A methionine in a loop of the tRNA-binding protein from Exiguobacterium lies at the heart of the site considered here. It sits next to a tryptophan, and CDR1, CDR2 and CDR3, the binding loops of a 117-residue nanobody, all reach it.

The target sequence is: MKPVVFLDLFNALDLRVGTILSISDYADGMVQLELQFDGFTRRFSLAWESLRPDVHELLGKQAIAVLNIPGHIPEESGRLLEIGRAEQWMPILVVPEHPIPEGARVE

The starting nanobody is: QLQLVESGGGLVQAGGSMRLSCAASGSIEGYVMGWHRQAPGKQRELVAAIFFDATLYDDSVKGRFTISRDNTKNTVYLQMNSLKVEDTAVYYCARIDSDGDTAKYYWGQGTQVTVSS

Modelled complex:
Amino acid sequence: MKPVVFLDLFNALDLRVGTILSISDYADGMVQLELQFDGFTRRFSLAWESLRPDVHELLGKQAIAVLNIPGHIPEESGRLLEIGRAEQWMPILVVPEHPIPEGARVE
Amino acid sequence: QLQLVESGGGLVQAGGSMRLSCAASGSIEGYVMGWHRQAPGKQRELVAAIFFDATLYDDSVKGRFTISRDNTKNTVYLQMNSLKVEDTAVYYCARIDSDGDTAKYYWGQGTQVTVSS
């Protein structure tokens, strides 16, 4: 279990729901997703293998992003929440329980 | 140290069937598992992949081959039906992990499949 942190640390993160508009191969095992938020889009490069059989099934689905942290590549900011890296699994996305308007804040 | 051991290969007549198995020394759930093949003088090519319930097949094997897994046995299978001479190759099992920034492949030693006319 990680140490306890102050709530102010969590509240400093800009966490939002986005809708996946497009998915493309980027480079060397990277997949690039473009997500729609309230009034803007954001691009996320993910260290996924392009051979994931389910990758194109993600179109139109939603994911949770942290918008105000460094991205996986220097020209991007923000990352999508993922499950599985600590277990050395191929990561999967964290999704809202129900579809919700894009740009909705996560708290 | 993950180990992948393929078995079930051998000689089979065209039109026949064969089932390959890939026993993993660790968990396969949550990974992309795949079968690749390499024929003499050709590059290694993807045959089939599985991730949870999603599957992907090369066009040349669709409708003839079926990939499946048994997570309790840490085993992936390739059921090959209606075999053709062009299916002759060494078949390799693969597990694909994330290494943070890139994919990491773990390969088995391969098993020979020979389809005779």

All structures and changes in binding described here are computed rather than measured. Residues are numbered sequentially along each chain, not by an antibody scheme. Every substitution is made in the nanobody, on the best design so far, called the template.

The first step is Y31K, in CDR1, where the tyrosine rests against the target's W89. Predicted affinity decreases. The variant has no reliable pose, but a likely reason is that a flexible, charged lysine replaces the broad contact between aromatic rings poorly.

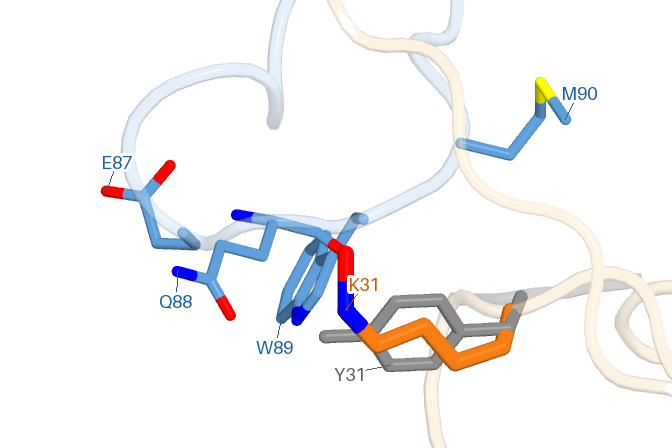
Y31K is shown near target Q88, W89 and M90, with the old side chain gray, the new one orange and target residues blue. Only one of the repeated predictions is pictured each time, with dashes for its possible hydrogen bonds; the discussion ignores those that don't recur across predictions.

Next, T55F changes a CDR2 threonine that grazes target P53, and S98M changes a CDR3 serine lying against target P91. The modelled interaction gets weaker. Both add bulk, but without a dependable structure neither can be singled out.

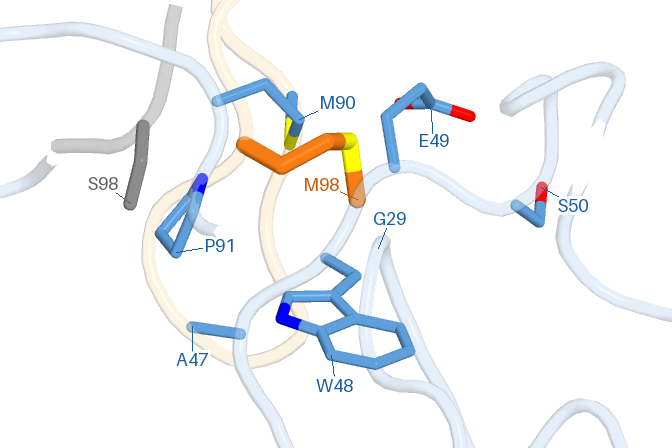
S98M is laid onto the template's pose, near target A47, W48, M90 and P91.

Y31L alters the contact with target W89, while F51W enlarges a CDR2 phenylalanine nestled among target R52, P53, D54, M90 and I92. The pair is predicted to weaken binding. Leucine lacks a flat ring, and tryptophan may be too large for the phenylalanine's space; either could be responsible.

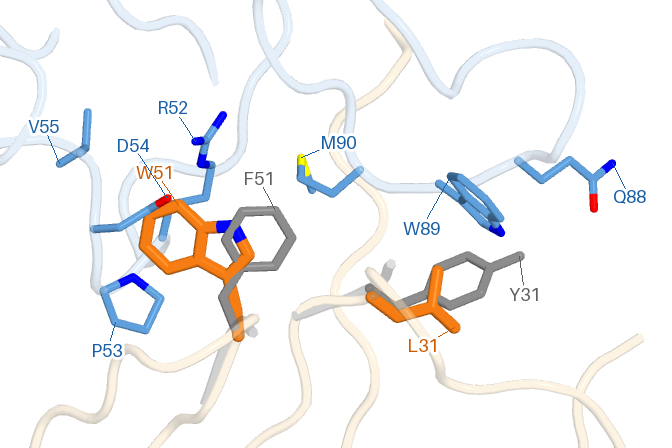
F51W and Y31L are overlaid on the template's pose, with target R52, P53, D54, W89 and M90.

A54V adds two methyl groups to a CDR2 alanine that touches target P53 and D54. Predicted affinity decreases. No trustworthy pose emerges, though a branched side chain may fit poorly so close to the target loop.

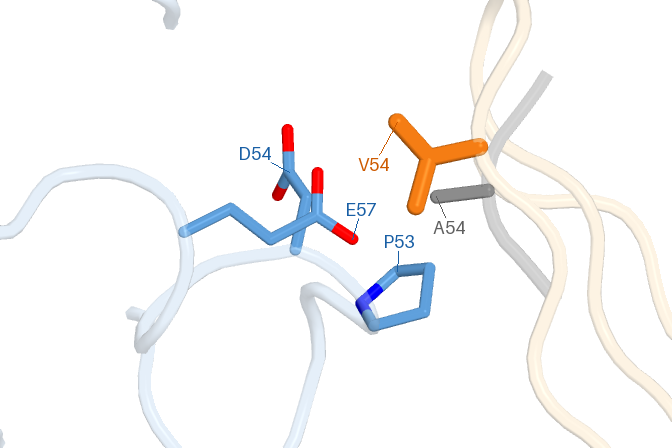
A54V appears beside target P53, D54 and E57.

The following step joins I50L, at a CDR2 residue that only brushes target P53, with A103S, at a CDR3 residue resting on target E49. The modelled interaction gets weaker. Both changes are conservative, and the contacts do not explain the loss.

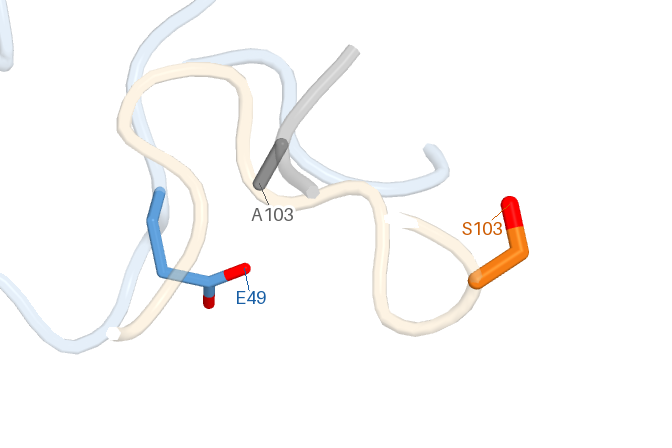
A103S is placed on the template's pose next to target E49.

E29M replaces a CDR1 glutamate with no steady target contact, and F51Q replaces the ring lying between target P53, M90 and I92. Together they are predicted to weaken binding. A polar amide plausibly suits these nonpolar neighbours less well, although its effect is not isolated.

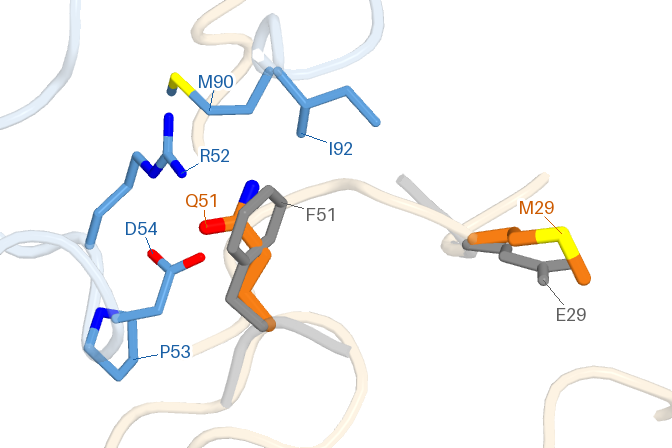
F51Q and E29M are superimposed on the template's pose, with target R52, P53, M90 and I92.

A54M lengthens the alanine beside target P53 and D54. With it comes Y105N, at a CDR3 tyrosine that hydrogen-bonds to target E49 and leans on E49 and L51. Predicted affinity decreases. Methionine may crowd the loop, or the shorter asparagine may fail to reach the tyrosine's partners.

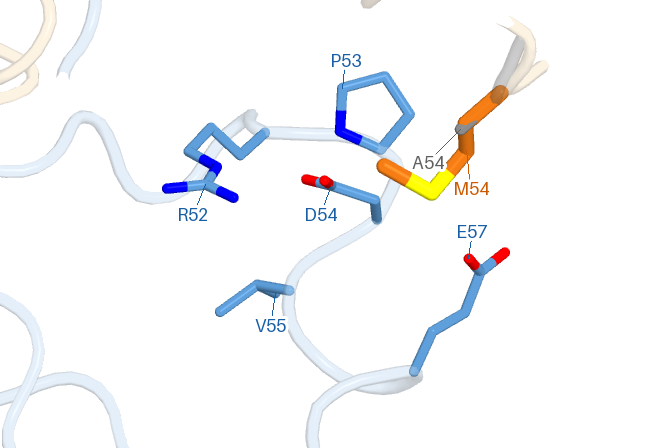
A54M is laid onto the template's pose near target P53, D54 and E57.

V32D changes a CDR1 valine tucked against target R52, P53 and M90, while G100R changes a CDR3 glycine whose backbone hydrogen-bonds to target R85. The modelled interaction gets weaker. Burying a carboxylate is usually costly, and an arginine near R85 could add repulsion.

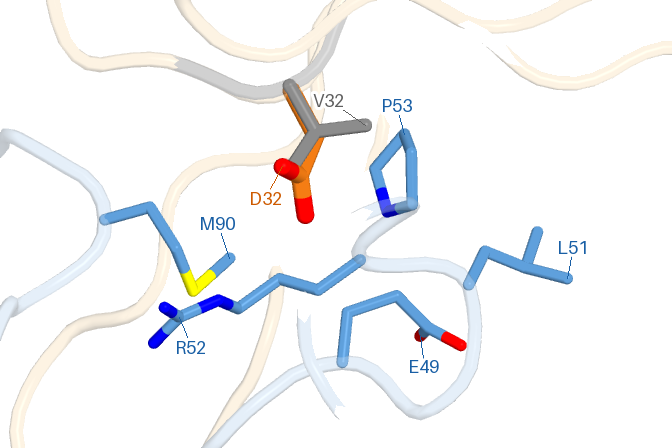
V32D is overlaid on the template's pose among target L51, R52, P53 and M90.

F51E acts on the ring beside target P53, M90 and I92, and I96K on a CDR3 isoleucine touching target E49, L51 and M90. Predicted affinity decreases. The variant cannot be placed with confidence; probably one or both charges pay too much to shed water against a largely nonpolar patch.

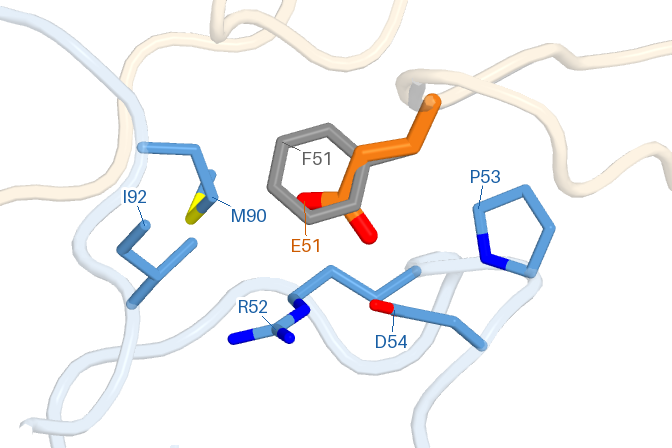
F51E is set on the template's pose beside target R52, P53, M90 and I92.

A54L puts leucine in place of the alanine against target P53 and D54. This is predicted to weaken binding. Taken with valine and methionine, it suggests that size matters more here than added hydrophobic surface.

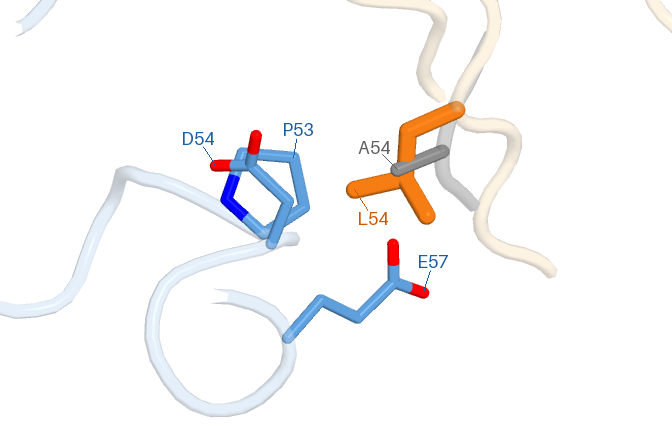
A54L is shown with target P53, D54 and E57.

L56F enlarges a CDR2 leucine on target P53, and G100L gives a side chain to the glycine bonded to target R85. The modelled interaction gets weaker. The ring may fit poorly, or CDR3 may need the backbone freedom of glycine.

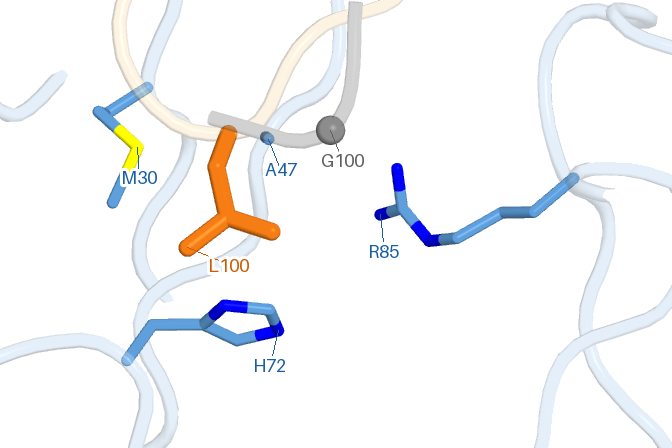
G100L is laid onto the template's pose near target M30, A47, H72 and R85.

E29W places a large ring at the CDR1 position that makes no lasting contact with the target. Predicted affinity decreases. With no contact to lose and no reliable new pose, the cause remains unclear.

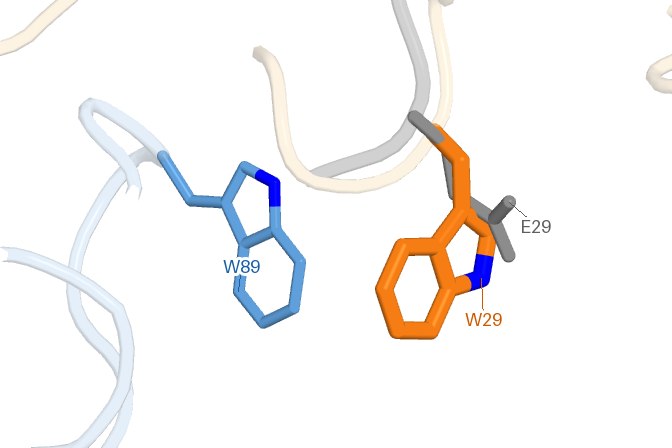
E29W is drawn with target W89.

G30E changes a CDR1 glycine whose backbone hydrogen-bonds to that of target M90, and F51D changes the phenylalanine that also meets M90. The combination is predicted to weaken binding. Every variant lacking F51 has fared worse, which suggests that the ring matters, though each carries a second substitution.

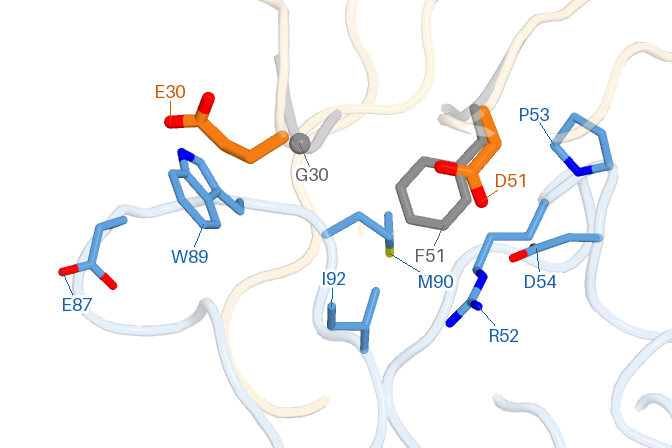
F51D and G30E are overlaid on the template's pose, with target P53, W89, M90 and I92.

G30I alters the same glycine, and I96T shortens the isoleucine on target E49, L51 and M90. Predicted affinity is essentially unchanged, so the starting design remains the template. I30 keeps the backbone bond and gains contact with target W89, while T96 keeps E49 and M90 but loses L51. A gain and a loss may cancel, or both may be small.

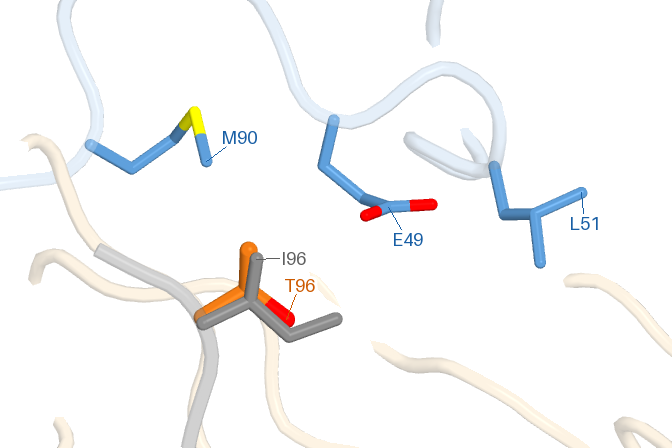
I96T appears with target E49, L51 and M90.

D101N neutralizes a CDR3 aspartate that skims target M30, A47 and H72. The modelled interaction gets weaker. Such light contacts do not account for this, although the charge might help to position the loop.

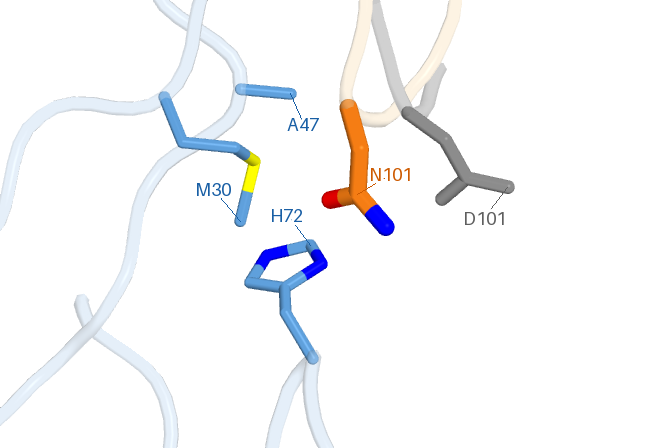
D101N is placed on the template's pose near target M30, A47 and H72.

D97Y replaces another CDR3 aspartate, one in marginal contact with target Q88 and M90. Predicted affinity increases, and the variant becomes the template. Y97 lies against target Q88 and W89, probably supplying a broad surface that the short, charged aspartate could not. Elsewhere in CDR3, S98 gains a hydrogen bond to the backbone of target A47, and G100 loses its bond to R85.

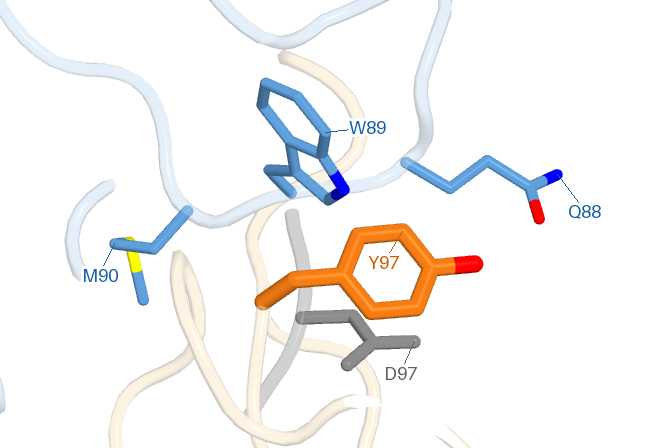
D97Y is shown beside target Q88, W89 and M90.

On this template, A54V again changes the alanine touching target P53 and D54. It is predicted to weaken binding and is not kept. Valine retains both neighbours and reaches target E57, while the nanobody's Y97 now meets target M90. Added contact is thus no guarantee of improvement; nonpolar bulk may be unwelcome beside the acidic D54 and E57.

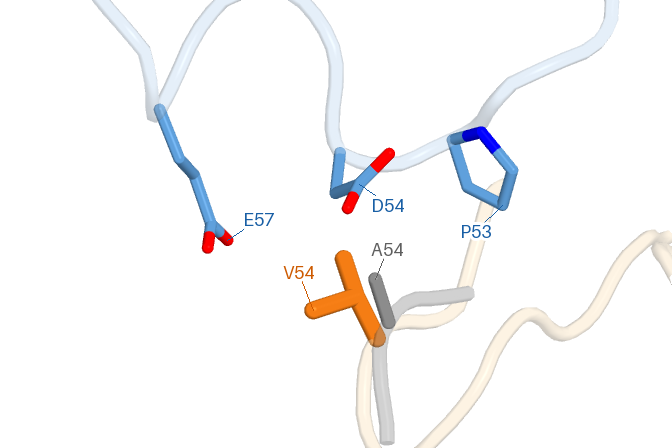
A54V is drawn against target P53, D54 and E57.

L56K changes the leucine on target P53, and T102S trims a CDR3 threonine that brushes target A47 and E49. The modelled interaction gets stronger, and both substitutions join the template. K56 still rests on P53, and S102 only grazes E49. The nanobody's A103 gains a backbone hydrogen bond to E49 and contact with target L51, and Y97 settles against target M90. Lysine may keep the packing through its carbon chain while offering a charge to water, or serine may let CDR3 shift; the step does not separate the two.

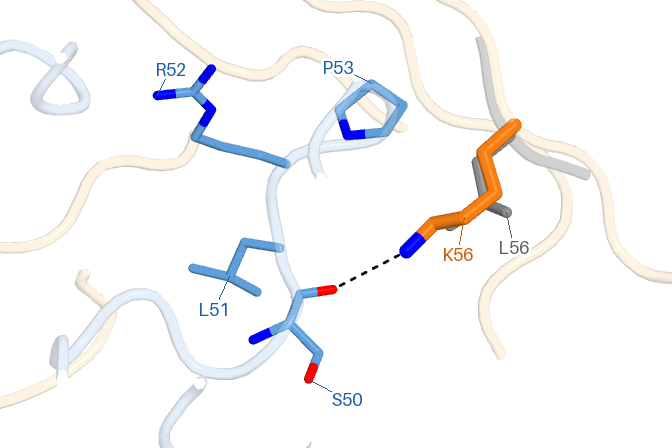
L56K appears with target S50, L51, R52 and P53.

G30Y replaces the glycine bonded to the backbone of target M90. S98I replaces the serine that now touches M90 and hydrogen-bonds to the backbone of target A47. Predicted affinity increases, and both are kept. Y30 preserves the backbone bond and lies against target W89, while I98 gives up the serine's bond and fits against target W48, M90 and P91. The nanobody's G100 regains its bond to R85, but the contacts that Y97 and A103 gained in the previous step are lost. Fuller cover of nonpolar surface probably outweighs these losses, though neither substitution can take the credit alone.

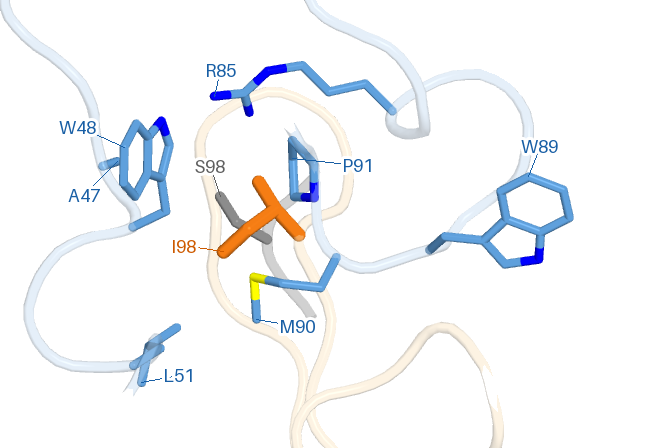
S98I is shown among target A47, W48, M90 and P91.

The best design of the series carries G30Y, L56K, D97Y, S98I and T102S. Its predicted binding is far stronger than that of the start, and its interface is modelled with moderate confidence.

Its sequence is: QLQLVESGGGLVQAGGSMRLSCAASGSIEYYVMGWHRQAPGKQRELVAAIFFDATKYDDSVKGRFTISRDNTKNTVYLQMNSLKVEDTAVYYCARIYIDGDSAKYYWGQGTQVTVSS

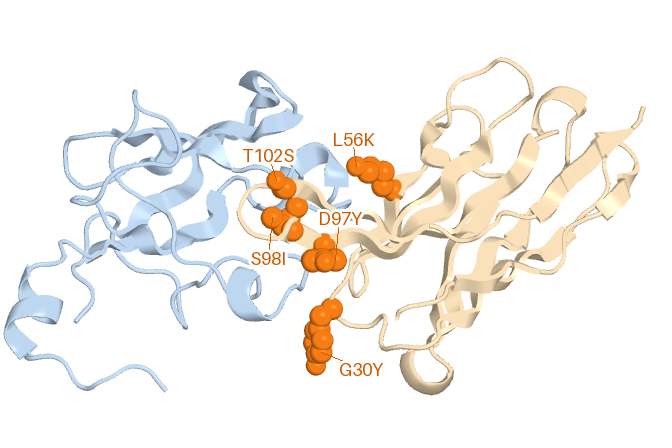
The whole final complex is shown with the target pale blue, the nanobody pale orange and the side chains that differ from the start as orange spheres.

The predictions favor a binder that covers the target loop from Q88 to I92 with aromatic and aliphatic side chains. Tyrosines at nanobody positions 30, 31 and 97 gather around target W89, with single substitutions supporting Y31 and Y97. Hydrogen bonds hold the same loop, from the backbone of Y30 to that of M90 and from Y31 to the backbone of Q88. The nanobody's nonpolar V32, F51 and I98 surround target M90, and I96 covers target L51.

Beside target P53, the predictions favor a small alanine at nanobody position 54 and accept lysine at 56, which in the final model hydrogen-bonds to the backbone of target S50. They favor keeping E29 and D101, for unclear reasons, and avoiding bulk at 54 or lysine at 31. On the less certain evidence of paired substitutions, they also argue against replacing F51 or G100 and against placing a charge at 32 or 96.